# Nanobody variants against a bacterial acylphosphatase

Target acylphosphatase: MQDGPRTSLQARIQGRVQGVGFRFFVLREARGLGLTGTVANRPDGSVEVKAAGGREALEELLGRLRRGPTLSRVDHVEVQWDIPLPDMSEFTIEF

Starting nanobody: QVQLQESGGGLVQPGGSLRLSCAASGTTLSLYRNGWYRQAPGKERELVASILSSGYTNYAESVEGRFTISRDNVKNTLYLQMNSLKPEDTAMYYCRDYFSGSWGQGTQVTVSS

The predicted pose of the binder on its target:
């Protein structure tokens, strides 16, 4: 059961987004919205989110990513929808 | 700490109605997904209905058209209005807050003549 058509996205968040609790913020928000997927820091200083679930929940997650947690500054969010992702049963942080 | 308390279950005849409530504390239901689940004896717990932070709702096929999930954001309470009840709706009903992953203690619904 999903809240609308099931789909996926990959987001790359740029700005002051590492070392500010961003990955734990994403984990909590994505789980709270019932999404599966992963979040990881990237070597270029960005945060990468891969998420799957209902379209409405994914759009809600994107809005939250654009705001970020209190100590962050989000300069840009690059989004690709409908990407192939492996089947995932939960949302996790990749280290 | 998150606490969820279900109420409103009971014994009802086929075709009857019940309204379940889930009062929440320690979490803000309107920020996340919430759901009602049920578990009949010998069966796995199954999702019955969910409501997203936006208010978007989804239902299991077996209950669509008969059950309505809703949320009162002021009272921080989740509801399930169950109409046209059938014996196969007999189960323990649980609410769930997806943010915490917490479950309530459950409320029994028994549909029998």
């Amino acid at each position: 059961m999903q809240d609308g058509p099931r789909t996926s996205l990959q987001a790359r968040i740029q700005g002051r987004v590492q070392g500010v609790g961003f990955r734990f913020f994403v984990l909590r928000e994505a789980r709270g919205l019932g999404l599966t997927g992963t979040v990881a820091n990237r070597p270029d200083g960005s945060v990468e989110v891969k998420a799957a679930g209902g379209r409405e929940a994914l759009e809600e997650l994107l809005g939250r990513l654009r705001r970020g947690p209190t100590l962050s500054r989000v300069d840009h969010v690059e989004v690709q929808w409908d990407i192939p992702l492996p089947d995932m049963s939960e949302f996790t942080i990749e280290f | 700490q998150v606490q969820l308390q279900e109420s409103g279950g009971g014994l009802v005849q086929p075709g009857g109605s019940l309204r379940l409530s889930c009062a929440a504390s320690g979490t803000t239901l309107s920020l996340y997904r919430n759901g009602w689940y049920r578990q009949a004896p010998g069966k796995e717990r199954e999702l019955v209905a969910s409501i997203l932070s936006s208010g978007y709702t989804n239902y299991a096929e077996s209950v669509e058209g008969r059950f309505t999930i809703s949320r009162d954001n002021v009272k921080n309470t989740l509801y399930l209005q169950m109409n046209s009840l059938k014996p196969e709706d007999t189960a323990m009903y649980y609410c769930r807050d997806y943010f915490s992953g917490s479950w309530g203690q459950g409320t029994q619904v028994t549909v029998s003549s």

The target site comprised helical residues Arg28, Glu29, Arg31, Gly32, Leu33, Glu56, Ala57, Glu60 and Arg64, with loop residues Met1 through Gly4 and Gly34. All structures and binding outcomes here were computed, and none was measured experimentally.

Replacements were all in the nanobody, which is numbered sequentially rather than by an antibody scheme. Each variant was built on and compared with the current lead, initially the starting design.

## Histidine in place of Phe99

Per the model, histidine at CDR3 position 99 probably impaired recognition severely. Phenylalanine had rested against target Arg28, and the smaller, more polar ring may have suited that surface poorly. No reliable pose emerged.

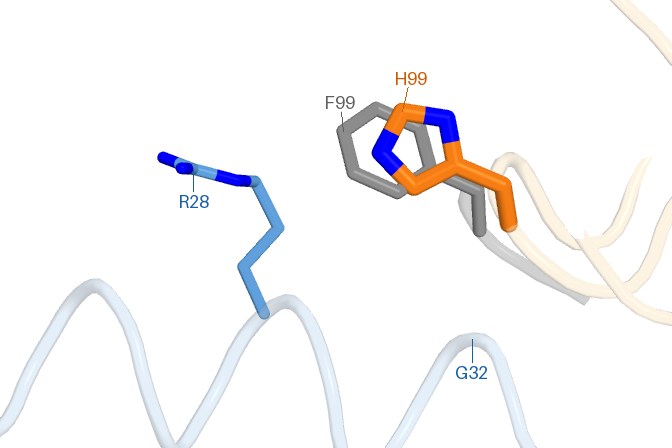
Histidine in place of Phe99 near target Arg28 and Gly32, with the old side chain gray, the new one orange and target residues blue. Only one of the repeated predictions is pictured each time, with dashes for its possible hydrogen bonds; only those that persist from model to model count as bonds in the text.

## Glycine in place of Tyr32, tyrosine in place of Phe99

Glycine at CDR1 position 32 with tyrosine at 99 helped predicted binding greatly, and this variant became the lead. Tyr32 had hydrogen-bonded to target Glu29 and packed against Glu29 and Gly32, whereas glycine only grazed the target. Tyr99 took over those contacts while still touching Arg28.

Elsewhere, binder Ser53 gained a hydrogen bond to target Glu60, and binder Tyr56 lost contact with target Asp3 and Gly4. Removing one ring may have made room for the other, but neither replacement was tested alone.

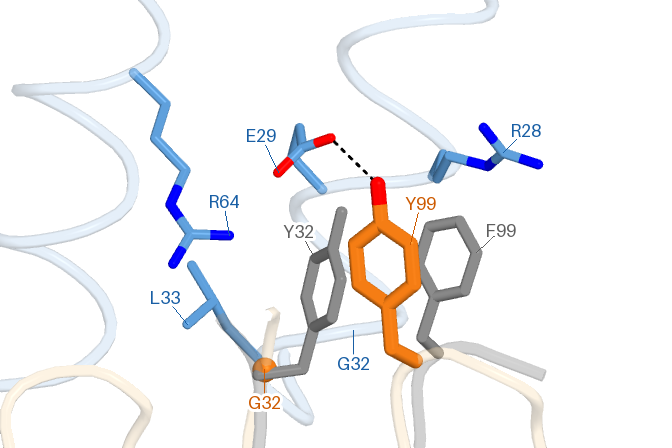
Glycine in place of Tyr32 and tyrosine in place of Phe99, with target Arg28, Glu29, Gly32, Leu33 and Arg64.

## Glutamate in place of Tyr98, asparagine in place of Tyr99

Glutamate at 98 with asparagine at 99 seemed to hurt modelled binding badly, leaving no dependable pose. These CDR3 tyrosines had together covered target Arg28, Glu29, Gly32 and Gly34. Exposed glycines let flat rings lie close to the backbone, which these polar replacements probably could not imitate.

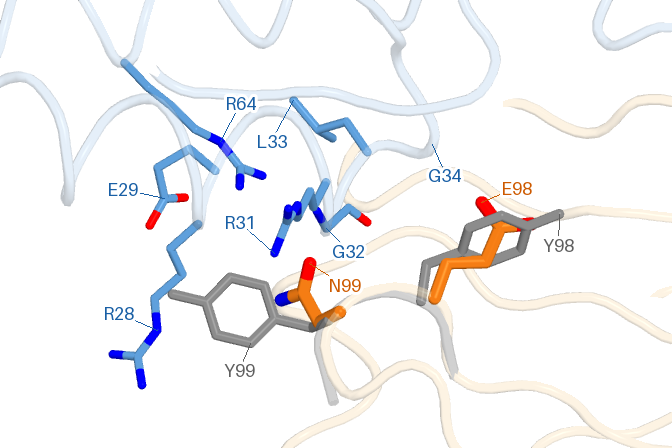
Glutamate in place of Tyr98 and asparagine in place of Tyr99, overlaid on the earlier pose near target Arg28, Glu29, Gly32 and Gly34.

## Leucine in place of Arg33

The binder carrying leucine at CDR1 position 33 was predicted to fall far below the lead and could not be placed confidently. Arginine had formed a salt bridge with target Asp3, packed on Leu33 and bonded backbone to backbone with Gly32. Losing the positive charge was the likely problem.

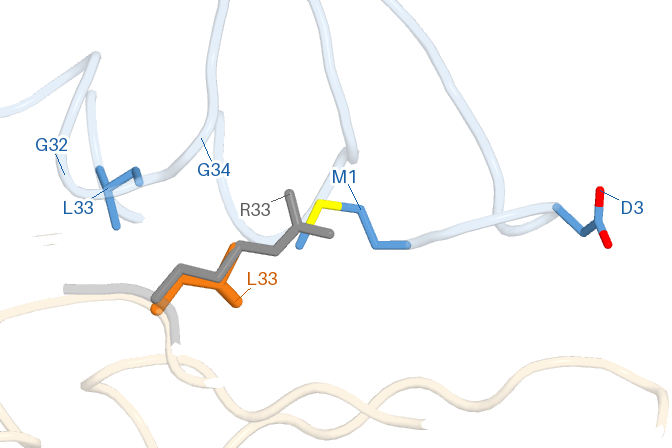
Leucine in place of Arg33, with target Asp3, Gly32 and Leu33.

## Aspartate in place of Leu52, isoleucine in place of Tyr59

The computed effect of aspartate at 52 with isoleucine at 59, both in CDR2, was strongly unfavorable, and the pose became uncertain. Leu52 had packed against target Glu56 and Ala57, while Tyr59 only brushed target Met1. A carboxylate beside Glu56 could be repelled, though the pairing left the cause unresolved.

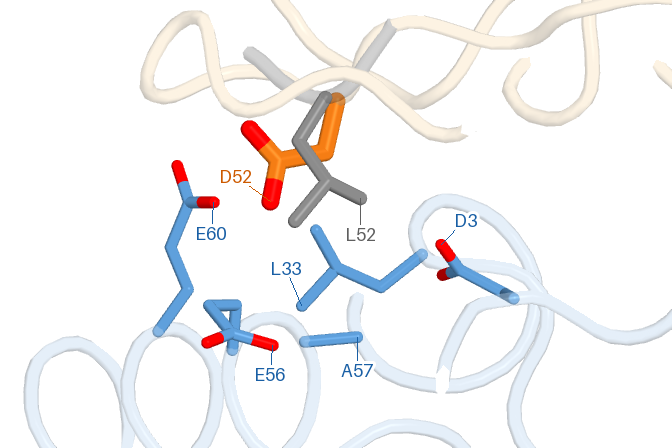
Aspartate in place of Leu52, overlaid on the earlier pose near target Asp3, Glu56, Ala57 and Glu60.

## Serine in place of Leu52

According to the model, serine at 52 probably weakened recognition sharply. No trustworthy pose remained although no charge was added, suggesting that leucine's nonpolar packing against target Glu56 and Ala57 mattered in itself.

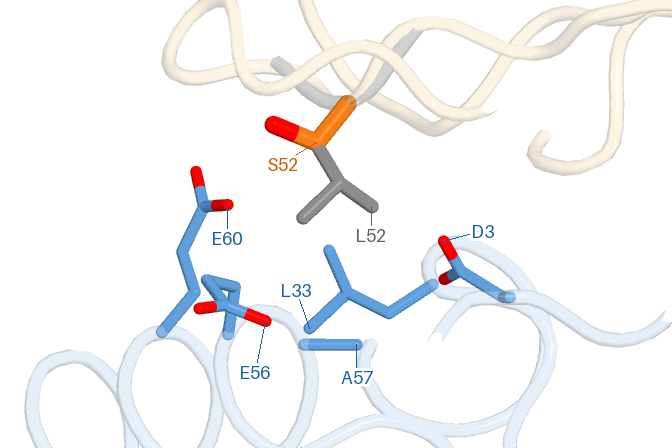
Serine in place of Leu52, overlaid on the earlier pose near target Glu56 and Ala57.

## Histidine in place of Gly32

The change to histidine at binder position 32 hurt predicted binding greatly and left the pose unresolved. Glycine had made only glancing contact with the target's own Gly32. Tyrosine had fitted here alongside Phe99, so a ring may have become awkward only once Tyr99 occupied that surface.

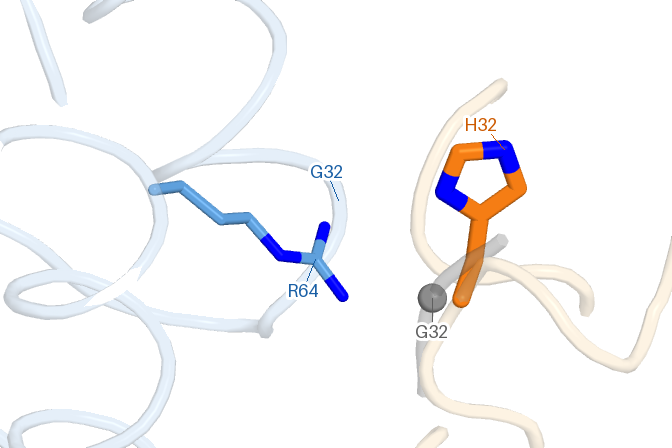
Histidine in place of binder Gly32, overlaid on the earlier pose near target Gly32 and Arg64.

## Methionine in place of Leu31, isoleucine in place of Ser53

Methionine at CDR1 position 31 with isoleucine at CDR2 position 53 appeared very damaging to modelled binding, yielding no credible pose. Leu31 had bonded to target Arg64 through its backbone, which methionine shares. Ser53 had hydrogen-bonded to target Glu60 and Arg64, making its lost hydroxyl the likelier, though unproven, cause.

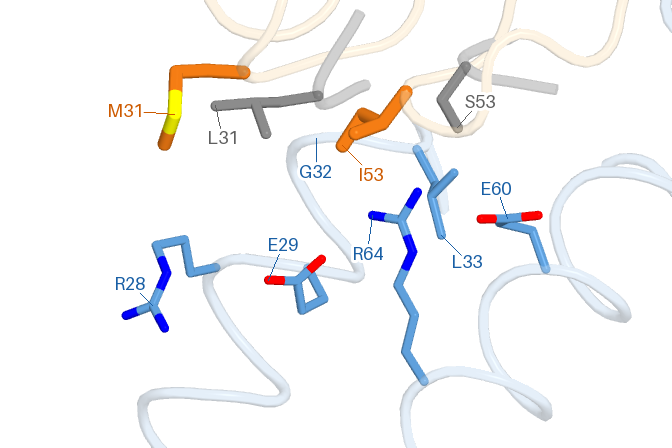
Methionine in place of Leu31 and isoleucine in place of Ser53, with target Glu60 and Arg64.

## Threonine in place of Asn58

The binder carrying threonine at CDR2 position 58 outperformed the lead in predicted binding and succeeded it. Asparagine had hydrogen-bonded to target Asp3 and the Gly4 backbone. Threonine instead packed along Met1, Gln2 and Asp3, and binder Tyr56 also came against Asp3. The compact, branched side chain perhaps fitted the target's N-terminus more closely.

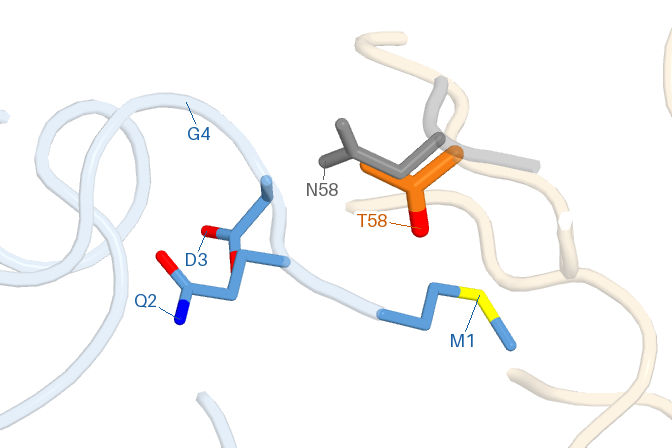
Threonine in place of Asn58, with target Met1, Gln2, Asp3 and Gly4.

## Glutamine in place of Ser53

The predicted effect of glutamine at 53 was highly unfavorable, with no reliable placement. Glutamine can form hydrogen bonds, but was probably too long to reproduce serine's link between target Glu60 and Arg64.

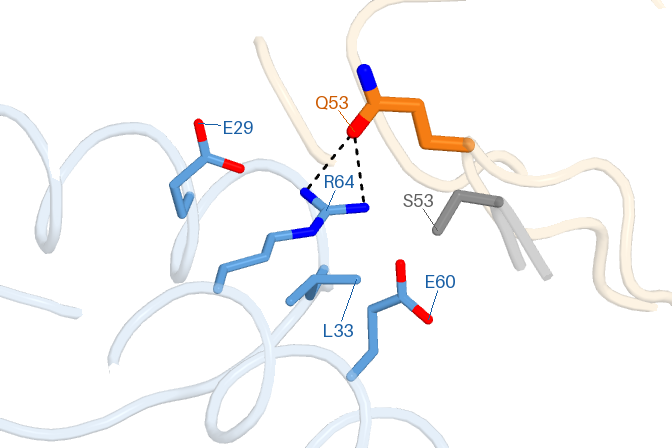
Glutamine in place of Ser53, with target Glu60 and Arg64.

## Lysine in place of Tyr99

Per the model, lysine at 99 probably impaired recognition heavily, and no convincing pose was found. Although lysine might have paired with target Glu29, it removed tyrosine's flat packing surface and put a positive charge near target Arg28.

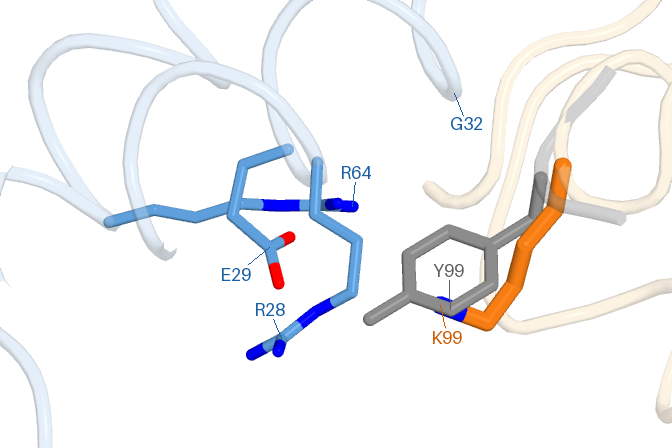
Lysine in place of Tyr99, with target Arg28, Glu29 and Gly32.

## Lysine in place of Arg33

The change to lysine at 33 helped predicted binding and was carried forward. Lysine kept the salt bridge to target Asp3, the Leu33 packing and the Gly32 backbone bond. It gave up a hydrogen bond to the Leu33 backbone and added packing on Asp3.

In CDR2, Ser50 gained a hydrogen bond to target Asp3 and Ser54 bonded to target Glu60, while Thr58 stopped packing on Asp3. The slimmer cation may have let this loop settle better.

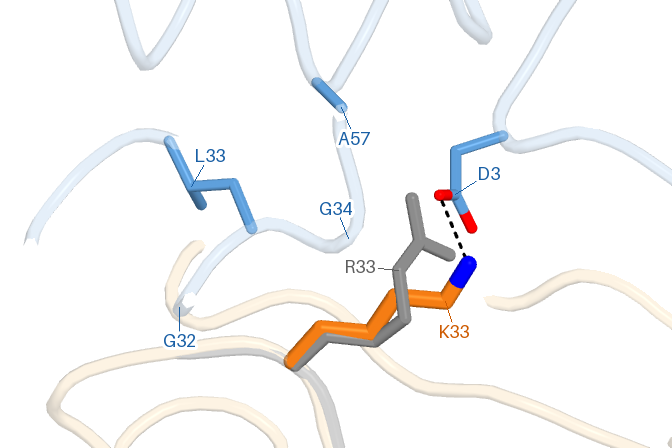
Lysine in place of Arg33, with target Asp3, Gly32 and Leu33.

## Tyrosine in place of Ser53

Tyrosine at 53 seemed to reduce modelled binding greatly. The ring packed on target Leu33 and Glu60 but lost serine's hydrogen bonds to Glu60 and Arg64. Binder Ser54 switched from target Glu60 to Glu56, and binder Thr58 lost its bond to the target's Gln2 backbone, suggesting that the bulk displaced CDR2.

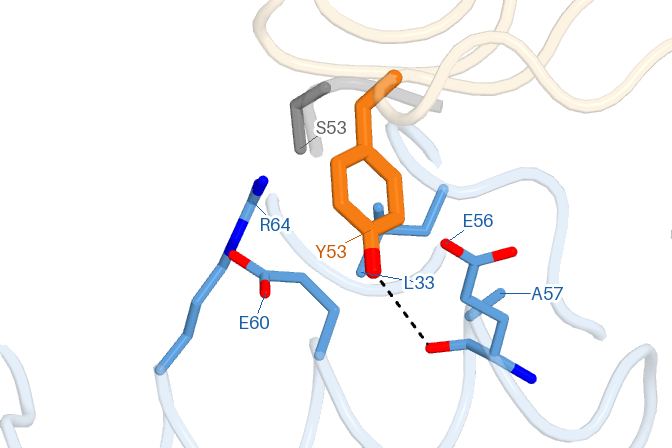
Tyrosine in place of Ser53, with target Leu33, Glu56, Glu60 and Arg64.

## Tyrosine in place of Lys33, methionine in place of Ser50

The binder carrying tyrosine at 33 and methionine at 50 was predicted to trail the lead by far and lacked a dependable pose. Both original residues had engaged target Asp3, so removing a salt bridge and a hydrogen bond together probably left that carboxylate poorly partnered.

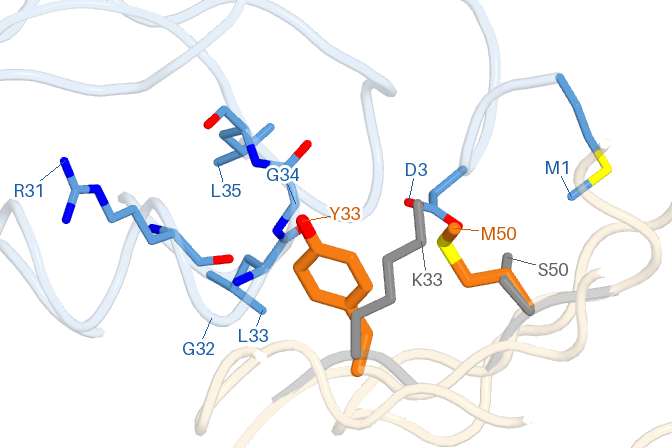
Tyrosine in place of Lys33 and methionine in place of Ser50, overlaid on the earlier pose near target Met1, Asp3, Gly32 and Leu33.

## Asparagine in place of Ser50

The computed effect of asparagine at 50 was strongly unfavorable. Yet it hydrogen-bonded to target Asp3 as serine had, and binder Thr58 regained packing there. The contacts did not explain the drop.

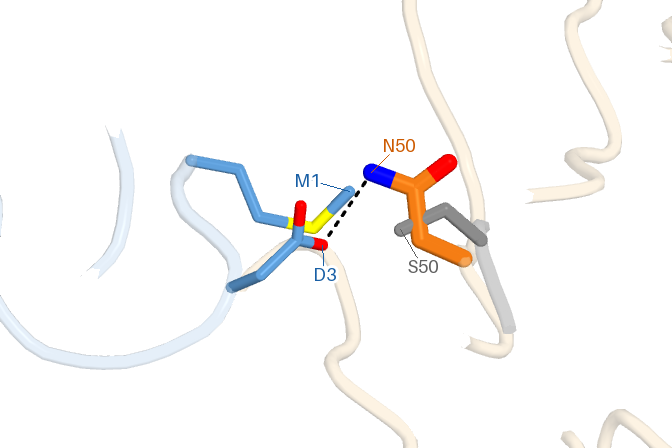
Asparagine in place of Ser50, with target Met1 and Asp3.

## Alanine in place of Ser54

In the model, alanine at 54 probably impaired recognition. Serine had held target Glu60 through both side chain and backbone, whereas alanine scarcely reached it. Binder Tyr56 and Thr57 gained contacts at the target's N-terminus, but Lys33 lost its salt bridge to target Asp3 and framework Leu47 left target Met1. The hydroxyl may have steadied the wider interface.

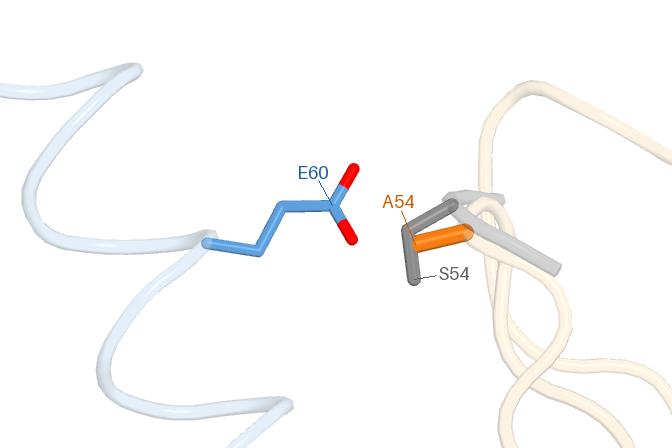
Alanine in place of Ser54, with target Glu60.

## Tryptophan in place of Tyr56

The change to tryptophan at CDR2 position 56 hurt predicted binding. The larger ring still packed on target Asp3 and Glu56 but lost tyrosine's contact with Gly4, suggesting a poorer fit.

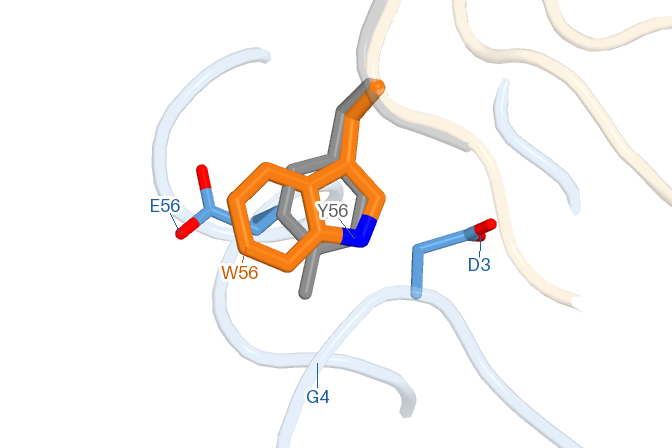
Tryptophan in place of Tyr56, with target Asp3, Gly4 and Glu56.

## Phenylalanine in place of Leu52

Phenylalanine at 52 looked very harmful to modelled binding and gave no secure pose. Leucine had nestled among target Asp3, Glu56 and Ala57. Given the serine result, this spot probably needed the right size as well as nonpolar character.

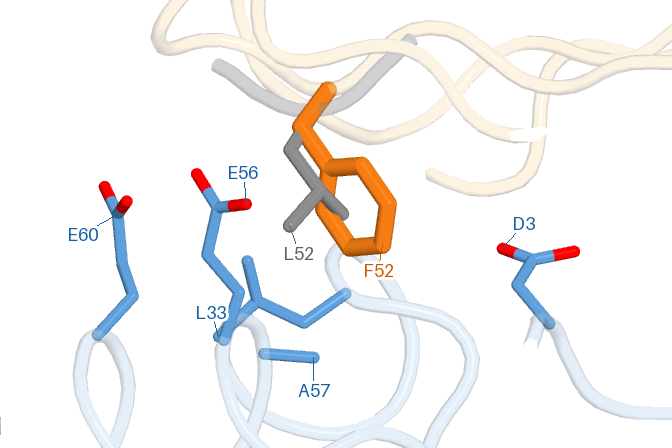
Phenylalanine in place of Leu52, with target Asp3, Glu56 and Ala57.

## Serine in place of Tyr99

The binder carrying serine at 99 was predicted to underperform the lead. Serine only skimmed target Gly32, losing the packing on Arg28 and Glu29 and the hydrogen bond to Glu29. The complex kept a pose, so vacating this spot was perhaps less disruptive than filling it with histidine or lysine.

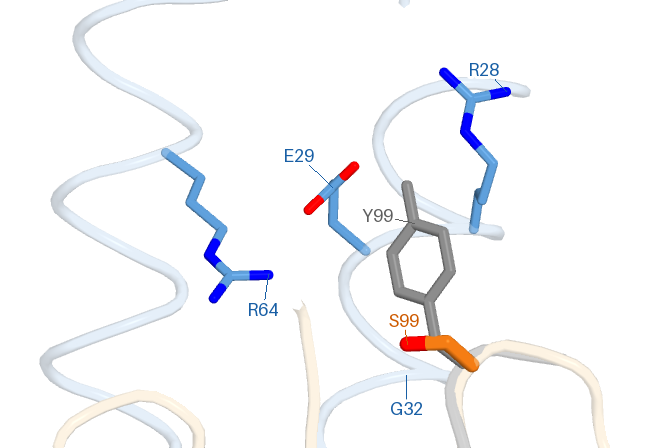
Serine in place of Tyr99, with target Arg28, Glu29 and Gly32.

## The final design and the target's preferences

The best design carried Gly32, Lys33, Thr58 and Tyr99. Its interface was modelled confidently, and its predicted binding was far better than that of the starting nanobody.

Final nanobody: QVQLQESGGGLVQPGGSLRLSCAASGTTLSLGKNGWYRQAPGKERELVASILSSGYTTYAESVEGRFTISRDNVKNTLYLQMNSLKPEDTAMYYCRDYYSGSWGQGTQVTVSS

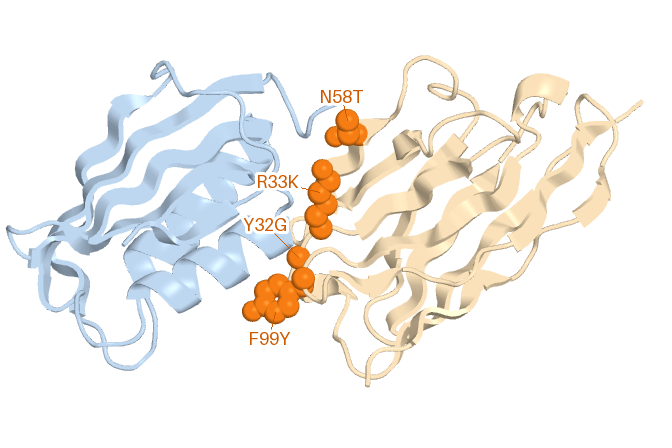
The final complex, with the target pale blue, the binder pale orange and side chains that differ from the start as orange spheres.

The predictions favored a positive charge at binder position 33, preferably lysine, and serine at 50, both facing target Asp3. Threonine at 58 and tyrosine at 56 suited the target's N-terminal stretch. Small hydroxyl side chains at 53 and 54 served target Glu60, with Ser53 also reaching Arg64, and leucine at 52 fitted against target Glu56 and Ala57. Tyrosines at 98 and 99, accompanied by glycine at 32, covered the target surface from Arg28 to Gly34.

The predictions argued against neutralizing position 33, enlarging 50, 53 or 56, resizing Leu52, removing the Ser54 hydroxyl, adding histidine at 32, or trading Tyr99 for a smaller or charged residue.